Editing a minibinder against the Halostagnicola terminase small subunit

The target is the terminase small subunit from Halostagnicola.

Target sequence: MGSEDTYKTVHGALNRLDELTDPIRLDRDKHEIDAYLFAIESMAKTAMKKDDLREAHRLLDLRDSIDVSDEEGQIVEVPRSDALRLSVTLHSYREKLLDDGDEVSASDVEQSAAIIDRKLEQKSGETEREEQ

Starting binder: HPMTRRERRSIIALLRLFLERARAILKLLVAGAERYSPAERRRKLRKVDRIFDAKIDEVEESEQPDAISEDLIEEVFDLLDDAIAQ

Modelled complex:
Amino acid sequence: MGSEDTYKTVHGALNRLDELTDPIRLDRDKHEIDAYLFAIESMAKTAMKKDDLREAHRLLDLRDSIDVSDEEGQIVEVPRSDALRLSVTLHSYREKLLDDGDEVSASDVEQSAAIIDRKLEQKSGETEREEQ
Amino acid sequence: HPMTRRERRSIIALLRLFLERARAILKLLVAGAERYSPAERRRKLRKVDRIFDAKIDEVEESEQPDAISEDLIEEVFDLLDDAIAQ
């Protein structure tokens, strides 16, 4: 199996993960977006410091997926795969903050991650039941 | 023709990304299962981390990551399918 076949196989597996779940809806008014953008930018700067330009580009692409215009409305729909990448990014940022000794900021990031993680926990196709 | 160092690193990076996404999903399924006590939930989350840490080590230490990728991917989907079926 050649390298190109392996790339296709792994990308197919990533797409298969995406197909397991529906898009995630983010409410712009809840201020989660600003916290998410800050974490992504912080990790992109960290990647650039380590000369990991591919990771930096992937994080900036994630940022662009989330940072859409206010004129598009108050709800931002992100593919569930991007929401998962965001969750991983938030947890990585939390770990970086703990390594730096900043437990207060790490706790704040954990709370932001919990919001997205709870949305990811919801069953595919069941956005809201009779709850508020 | 043998895999270049650059190609090997690229495949490892993709497999690592796949494993971290799958880990995140499985941990969310375990964390959301109301049937577990807090202590049981913590034990299961640690088990998920042990499993995925081992798979990441296998990938990062592999000289031929292309050779293990299909089996690794199917093992991971078996774990996810089992958790979803519960």

All structures and outcomes described here are computed predictions, and none has been measured in an experiment.

Step 1. How does the binder with R21K/A24D/A31R compare with the starting design? Prediction: It ranks higher and becomes the running best. On binder helix 1, R21 lies against target L14 but also near the like-charged target R85, whereas K21 forms a salt bridge with target D82. Binder D24 pairs with target R85 and contacts target L84, while R31 finds no lasting partner. Better charge matching probably helps, though no single edit can be credited.

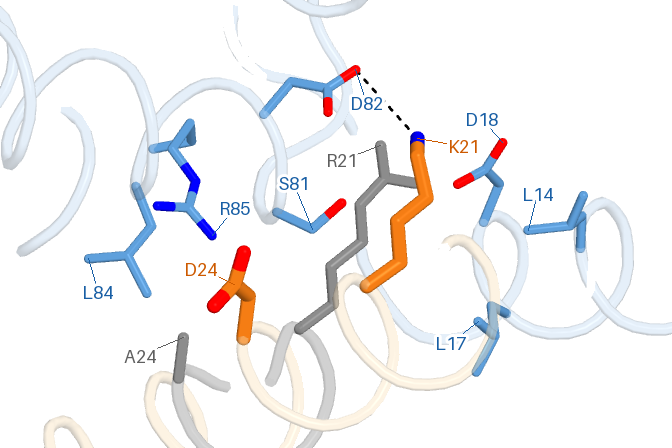
R21K/A24D near target L14, D82, L84 and R85, with old side chains gray, new ones orange and target residues blue. The close-ups each come from a single predicted structure, whose polar contacts are dashed; the text follows the consensus of the predictions, so the two can differ.

Step 2. What does L17K/I25N/L29F/Q86N do? Prediction: The modelled interaction gets stronger, and all four edits are carried forward. On helix 1, K17 keeps the leucine's contact with target L14, and position 25 trades target L17 and S81 for target L20. F29 reaches target L20 and T21, where the leucine had no stable contact; terminal residue 86 stays unengaged. Fuller coverage of the nonpolar target L20 is a plausible reason.

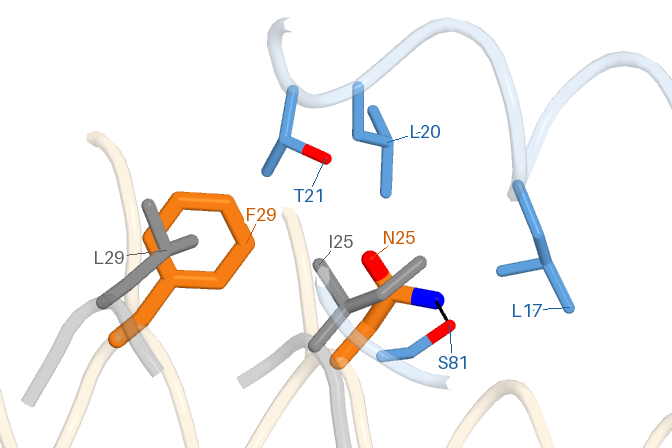
I25N/L29F beside target L17, L20, T21 and S81.

Step 3. How does S10L/K17P/N25F fare? Prediction: It scores far below the running best and is dropped. These helix 1 positions previously met target Y7, L14 and L20, respectively, but the variant cannot be placed reliably. Proline lacks the backbone hydrogen that a helix needs, making K17P a reasonable suspect.

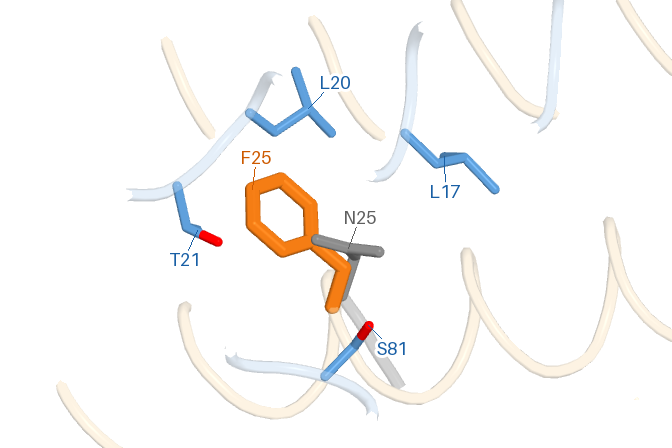
N25F overlaid on the earlier pose, near target L17, L20 and T21.

Step 4. Where does K21R/N25I/G32N rank? Prediction: Lower, so the running best stands. Binder R21 keeps the lysine's salt bridge to target D18 but loses the one to target D82. I25 leaves target L20 for target L17 and S81, and N32 only grazes target L120. The lost contacts may outweigh the gains, which include a hydrogen bond from binder E7 to target S3.

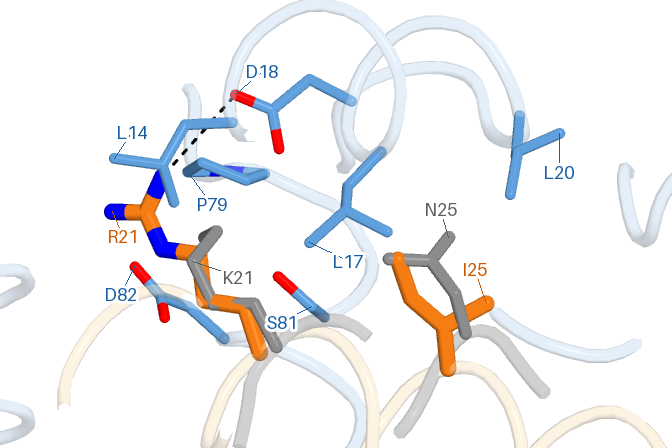
K21R/N25I among target L17, D18, L20, S81 and D82.

Step 5. What is the effect of D24T/D66G/E70R? Prediction: The set is predicted to be harmless, ranking about level, and is not adopted. T24 gives up the salt bridge to target R85 but rests against target S81 and L84. On helix 3, G66 nearly loses target T6, while R70 gains a hydrogen bond to target T9. Either the changes cancel or these contacts matter little.

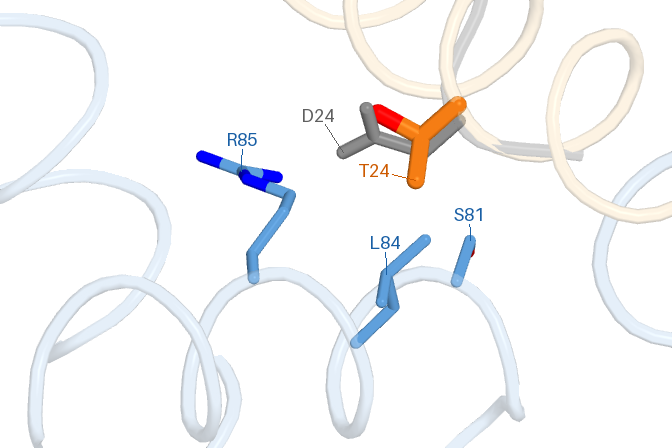
D24T next to target S81, L84 and R85.

Step 6. What follows from I11L/L15K/F18Y? Prediction: The modelled interaction gets much weaker, and the edits are discarded. In the running best, these helix 1 residues cover a stretch from target S3 to L17; the variant has no dependable placement. Putting a charge against target V10 and a hydroxyl near target A13, L14 and L17 probably suits this nonpolar surface poorly.

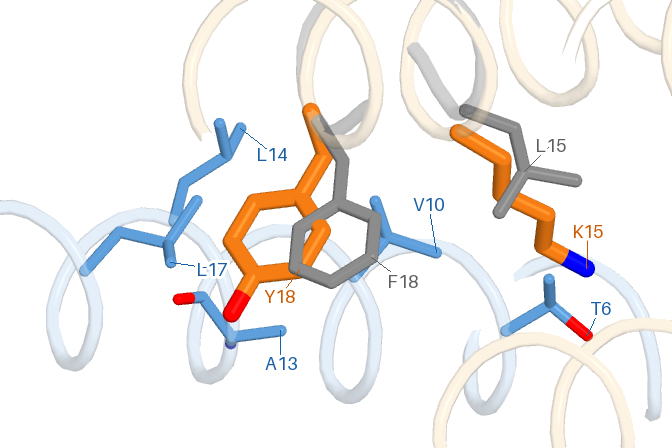
F18Y/L15K overlaid on the earlier pose, near target V10, A13, L14 and L17.

Step 7. How does E20F/K21F/D24L/L80R compare with the running best? Prediction: It ranks far lower and is set aside. Its binding geometry is uncertain, but the edits remove the helix 1 charges that paired with target D18, D82 and R85. They also put a charge on helix 3 where leucine met target L20. Either mismatch could contribute.

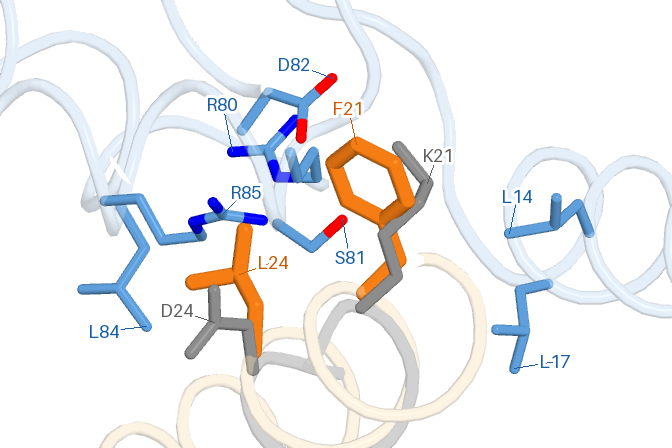
K21F/D24L overlaid on the earlier pose, near target L14, S81, D82 and R85.

Step 8. What happens with L15N/E20P/L28F? Prediction: The set is predicted to destabilize the complex greatly and is not kept. Binder L15 had contacted target V10, and L28 had fitted against target R80, S81 and L84. With no trustworthy structure for the variant, lost nonpolar contact, a proline within helix 1 and crowding at position 28 all remain possible causes.

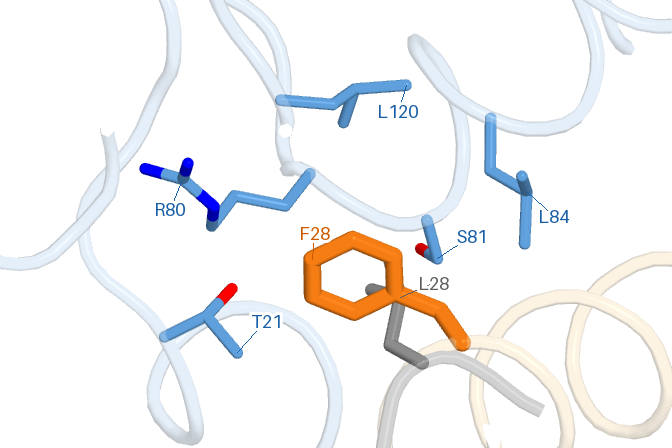
L28F overlaid on the earlier pose, near target R80, S81 and L84.

Step 9. Where does N25L/D53Y/I84M land? Prediction: It scores far below the running best, which is retained. Binder residue 25 moves from target L20 to target T21. On helix 3, M84 settles against target L20 while L80 loses it, and helix 2 residue 53 stays unengaged. Packing around that target leucine may be sensitive, but these modest changes do not explain so large a drop.

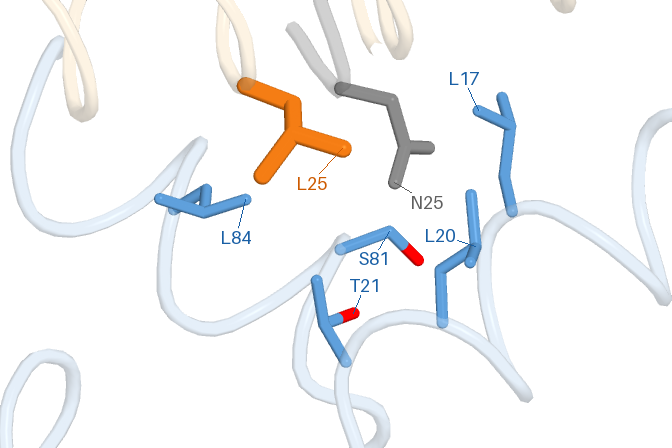
N25L beside target L17, L20 and T21.

Step 10. What does E20F/E60F/S69I/I84A do? Prediction: It is predicted to be very harmful and is dropped. Binder E60, on helix 2, had formed a salt bridge with target R54, while the other three residues only brushed the target. Losing acids near target R54 and R58 may be costly, although the variant's contacts cannot be read with confidence.

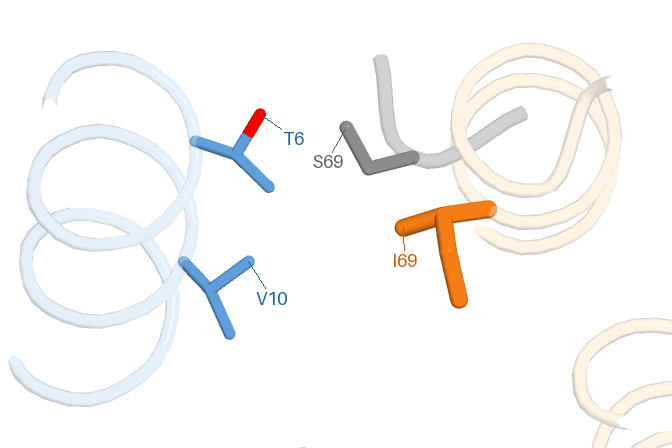
S69I overlaid on the earlier pose, near target T6 and V10.

Step 11. How does E20L/L28R/R31K/E60G fare? Prediction: It ranks far lower, leaving the running best unchanged. No reliable arrangement emerges. The binder again loses the acid paired with target R54, and glycine may loosen helix 2. Arginine also replaces a leucine that lay against target R80 and L84, where positive charge is plausibly unwelcome.

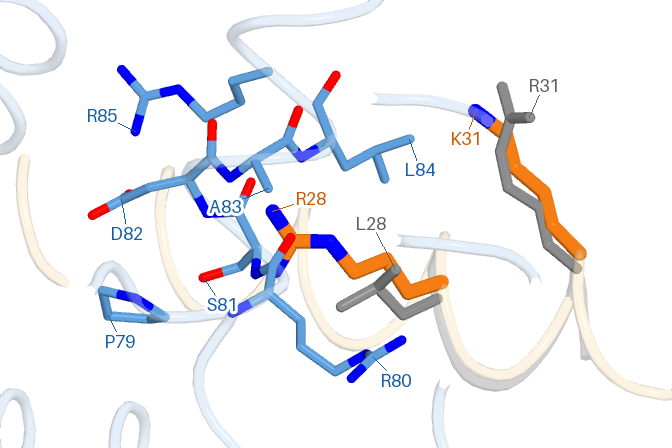
L28R/R31K overlaid on the earlier pose, near target R80, S81 and L84.

Step 12. What comes of S10D/I11N/R31A/E60K? Prediction: The modelled interaction gets far weaker, and nothing is carried forward. Binder S10 and I11 had both met target Y7, with I11 also covering target S3 and T6. The variant's position is unresolved, but asparagine would offer less nonpolar surface there, and K60 could repel target R54.

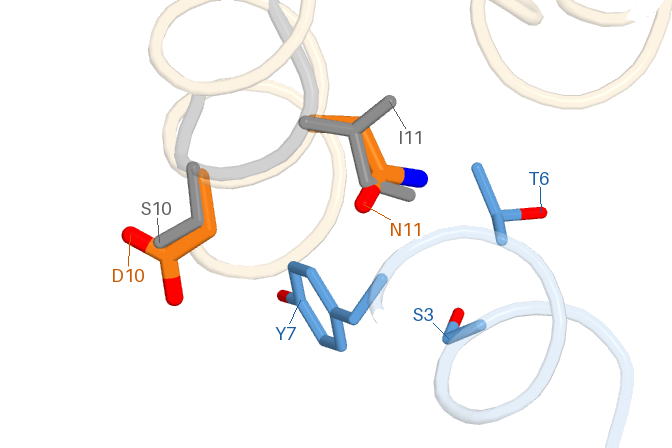
I11N/S10D overlaid on the earlier pose, near target S3, T6 and Y7.

Step 13. What is the effect of L14Y/F77H/I84M? Prediction: The set is predicted to destabilize the complex severely and is rejected. Binder L14 had nestled among target Y7, V10 and H11, and binder F77 had covered target A13, R16 and L17. Tyrosine may be too bulky for the first site and histidine too polar for the second, though there is no dependable structure to check.

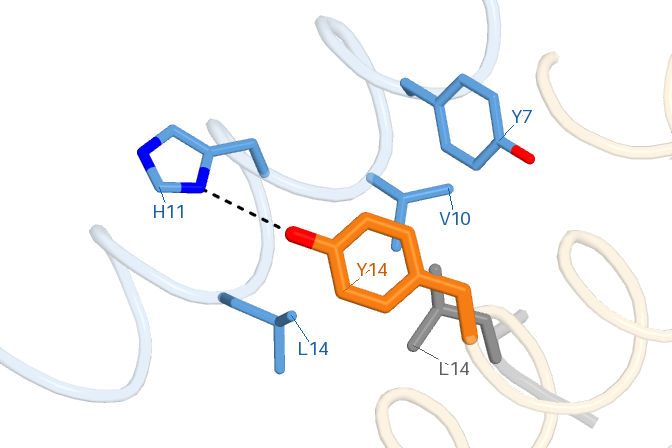
Binder L14Y among target Y7, V10, H11 and L14.

Step 14. Where does N25R/D53R/E60D/F77M rank? Prediction: Far lower, so the running best stays. The binder shifts, and R25 gains a salt bridge to target D18 and hydrogen bonds to target T21. However, K21 loses target D82, both K17 and K21 leave target L14, the shorter D60 no longer holds target R54, and M77 keeps only target R16. The new polar contacts apparently cannot repay these losses.

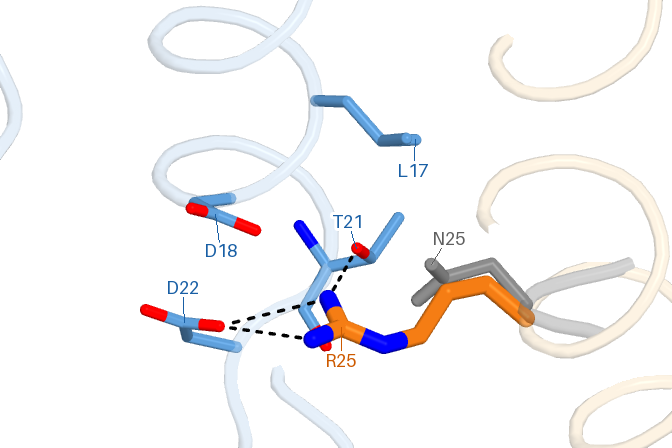
N25R near target D18 and T21, with the old binder laid onto the new pose.

Step 15. What happens with L14S/L28R/D66N? Prediction: The variant scores far below the running best and is discarded. It cannot be positioned with confidence. Serine is probably too small and polar to replace leucine against target Y7, V10 and H11, and R28 again brings positive charge toward target R80. D66N, beside target T6, is a less likely cause, since step 5 tolerates glycine there.

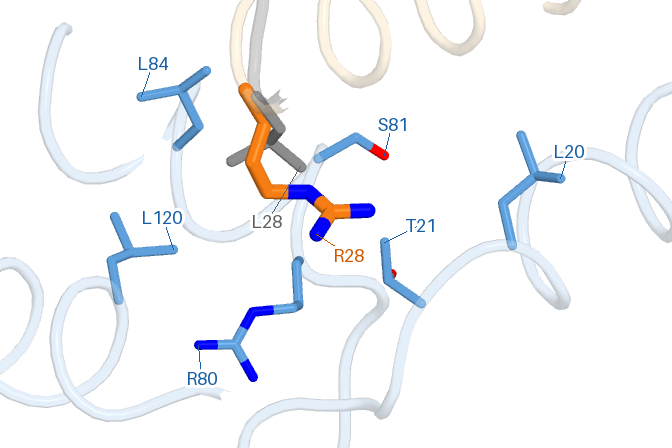
L28R overlaid on the earlier pose, near target R80, S81 and L84.

Step 16. How does E20D/G32D/S69T fare? Prediction: It is predicted to stabilize the complex and becomes the running best. Binder E20 only skimmed target R58, whereas D20 lies against it and forms a salt bridge. On helix 3, T69 has an extra methyl group and firms up a marginal contact with target T6. D32 has no persistent partner here, so the other two edits are likelier contributors.

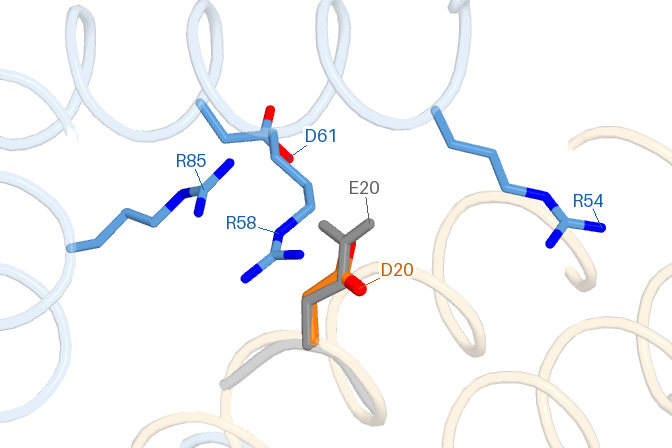
E20D among target R54, R58, D61 and R85.

Step 17. What does K27F/R35S do? Prediction: The pair scores above the running best and is carried forward. On helix 1, K27 grazed target L84, and F27 only grazes target L84 and R85; loop residue 35 has no lasting contact either way. Elsewhere, binder R16 gains packing against target H57. The contacts explain little, though shedding positive charge near the target's arginines might help.

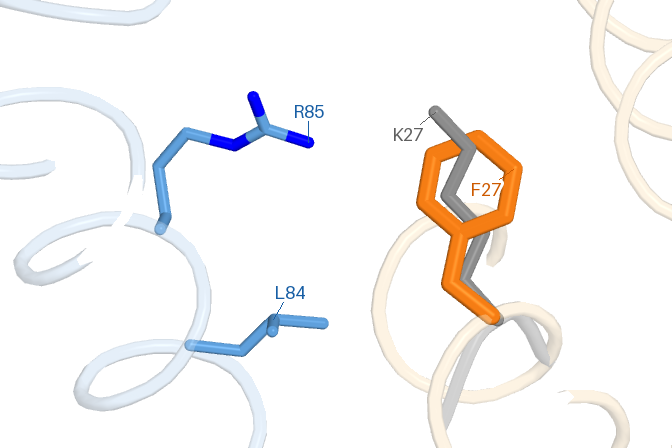
K27F beside target L84 and R85.

Step 18. What follows from S10D/K21L/L28V? Prediction: The modelled interaction gets much weaker, and the set is dropped. Its geometry is uncertain, but leucine cannot reproduce the salt bridges from binder K21 to target D18 and D82. A shorter side chain facing target R80, S81 and L84, and an acid beside target Y7, may add to the cost.

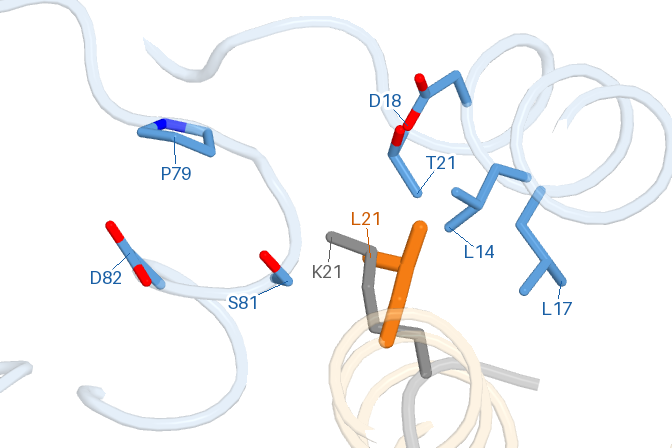
K21L near target L14, D18 and D82.

Step 19. How does R16A/F18A/K21S/R31Q compare with the running best? Prediction: It ranks far lower and is not kept. Binder A16 loses the hydrogen bond and packing with target H57. A18 retains target L14 but not target A13 or L17, and S21 forfeits the salt bridges to target D18 and D82. Residue 31 stays peripheral. Shortening several helix 1 side chains together probably strips away too much of the interface.

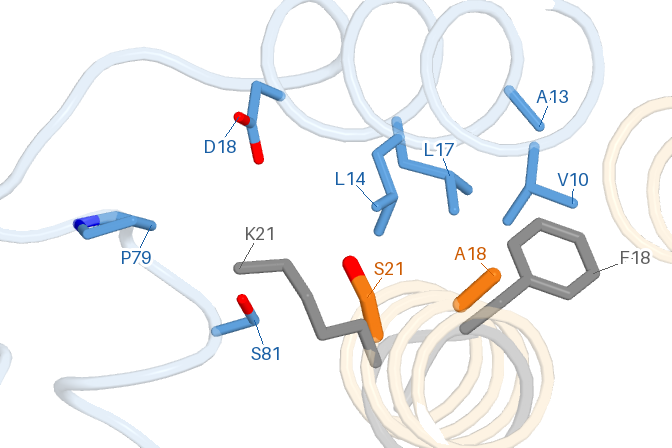
K21S/F18A near target A13, L14, L17 and D18.

The overall best is the design from step 17, which combines the edits of steps 1, 2, 16 and 17. It ranks far higher than the start, and its interface is predicted with confidence.

Final binder: HPMTRRERRSIIALLRKFLDKARDNLFLFVRDAESYSPAERRRKLRKVDRIFDAKIDEVEESEQPDAITEDLIEEVFDLLDDAIAN

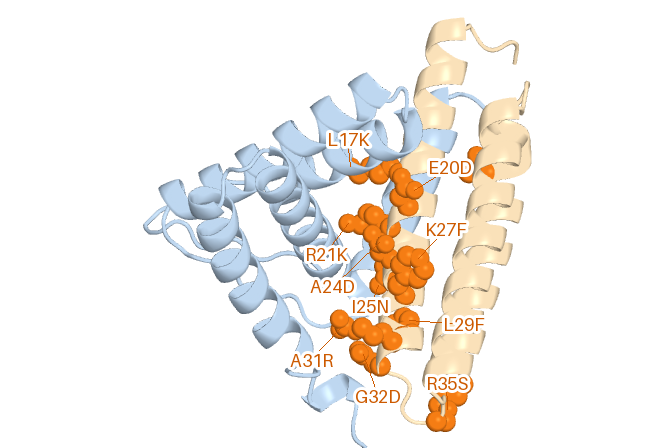
The final complex, with the target pale blue, the binder pale orange and side chains that differ from the start as orange spheres.

What does this target want from a binder? The predictions favor a nonpolar core on binder helices 1 and 3. Binder I11, L14, L15 and F18, with I73, F77 and L80, cover the helical target surface from S3 to L20, while binder L28 meets target R80, S81 and L84. Aliphatic side chains, with phenylalanine at 18 and 77, appear to suit these sites. At the edges, the favored design sets N25 and F29 against target L20, and T69 against target T6.

Around that core, the predictions favor matched charges: lysine at binder 21 for target D18 and D82, glutamate at 60 for target R54, and aspartate at 20 near target R58. Binder R16 adds a hydrogen bond to target H57. Binder D24 pairs with target R85, although step 5 suggests that this bridge is replaceable.

The predictions disfavor sets that put proline in helix 1, make core residues polar or change their size, replace N25, or remove the charges at 21 and 60. Because every step combines edits, these preferences are inferred from patterns across the variants, and the share of any one residue remains uncertain.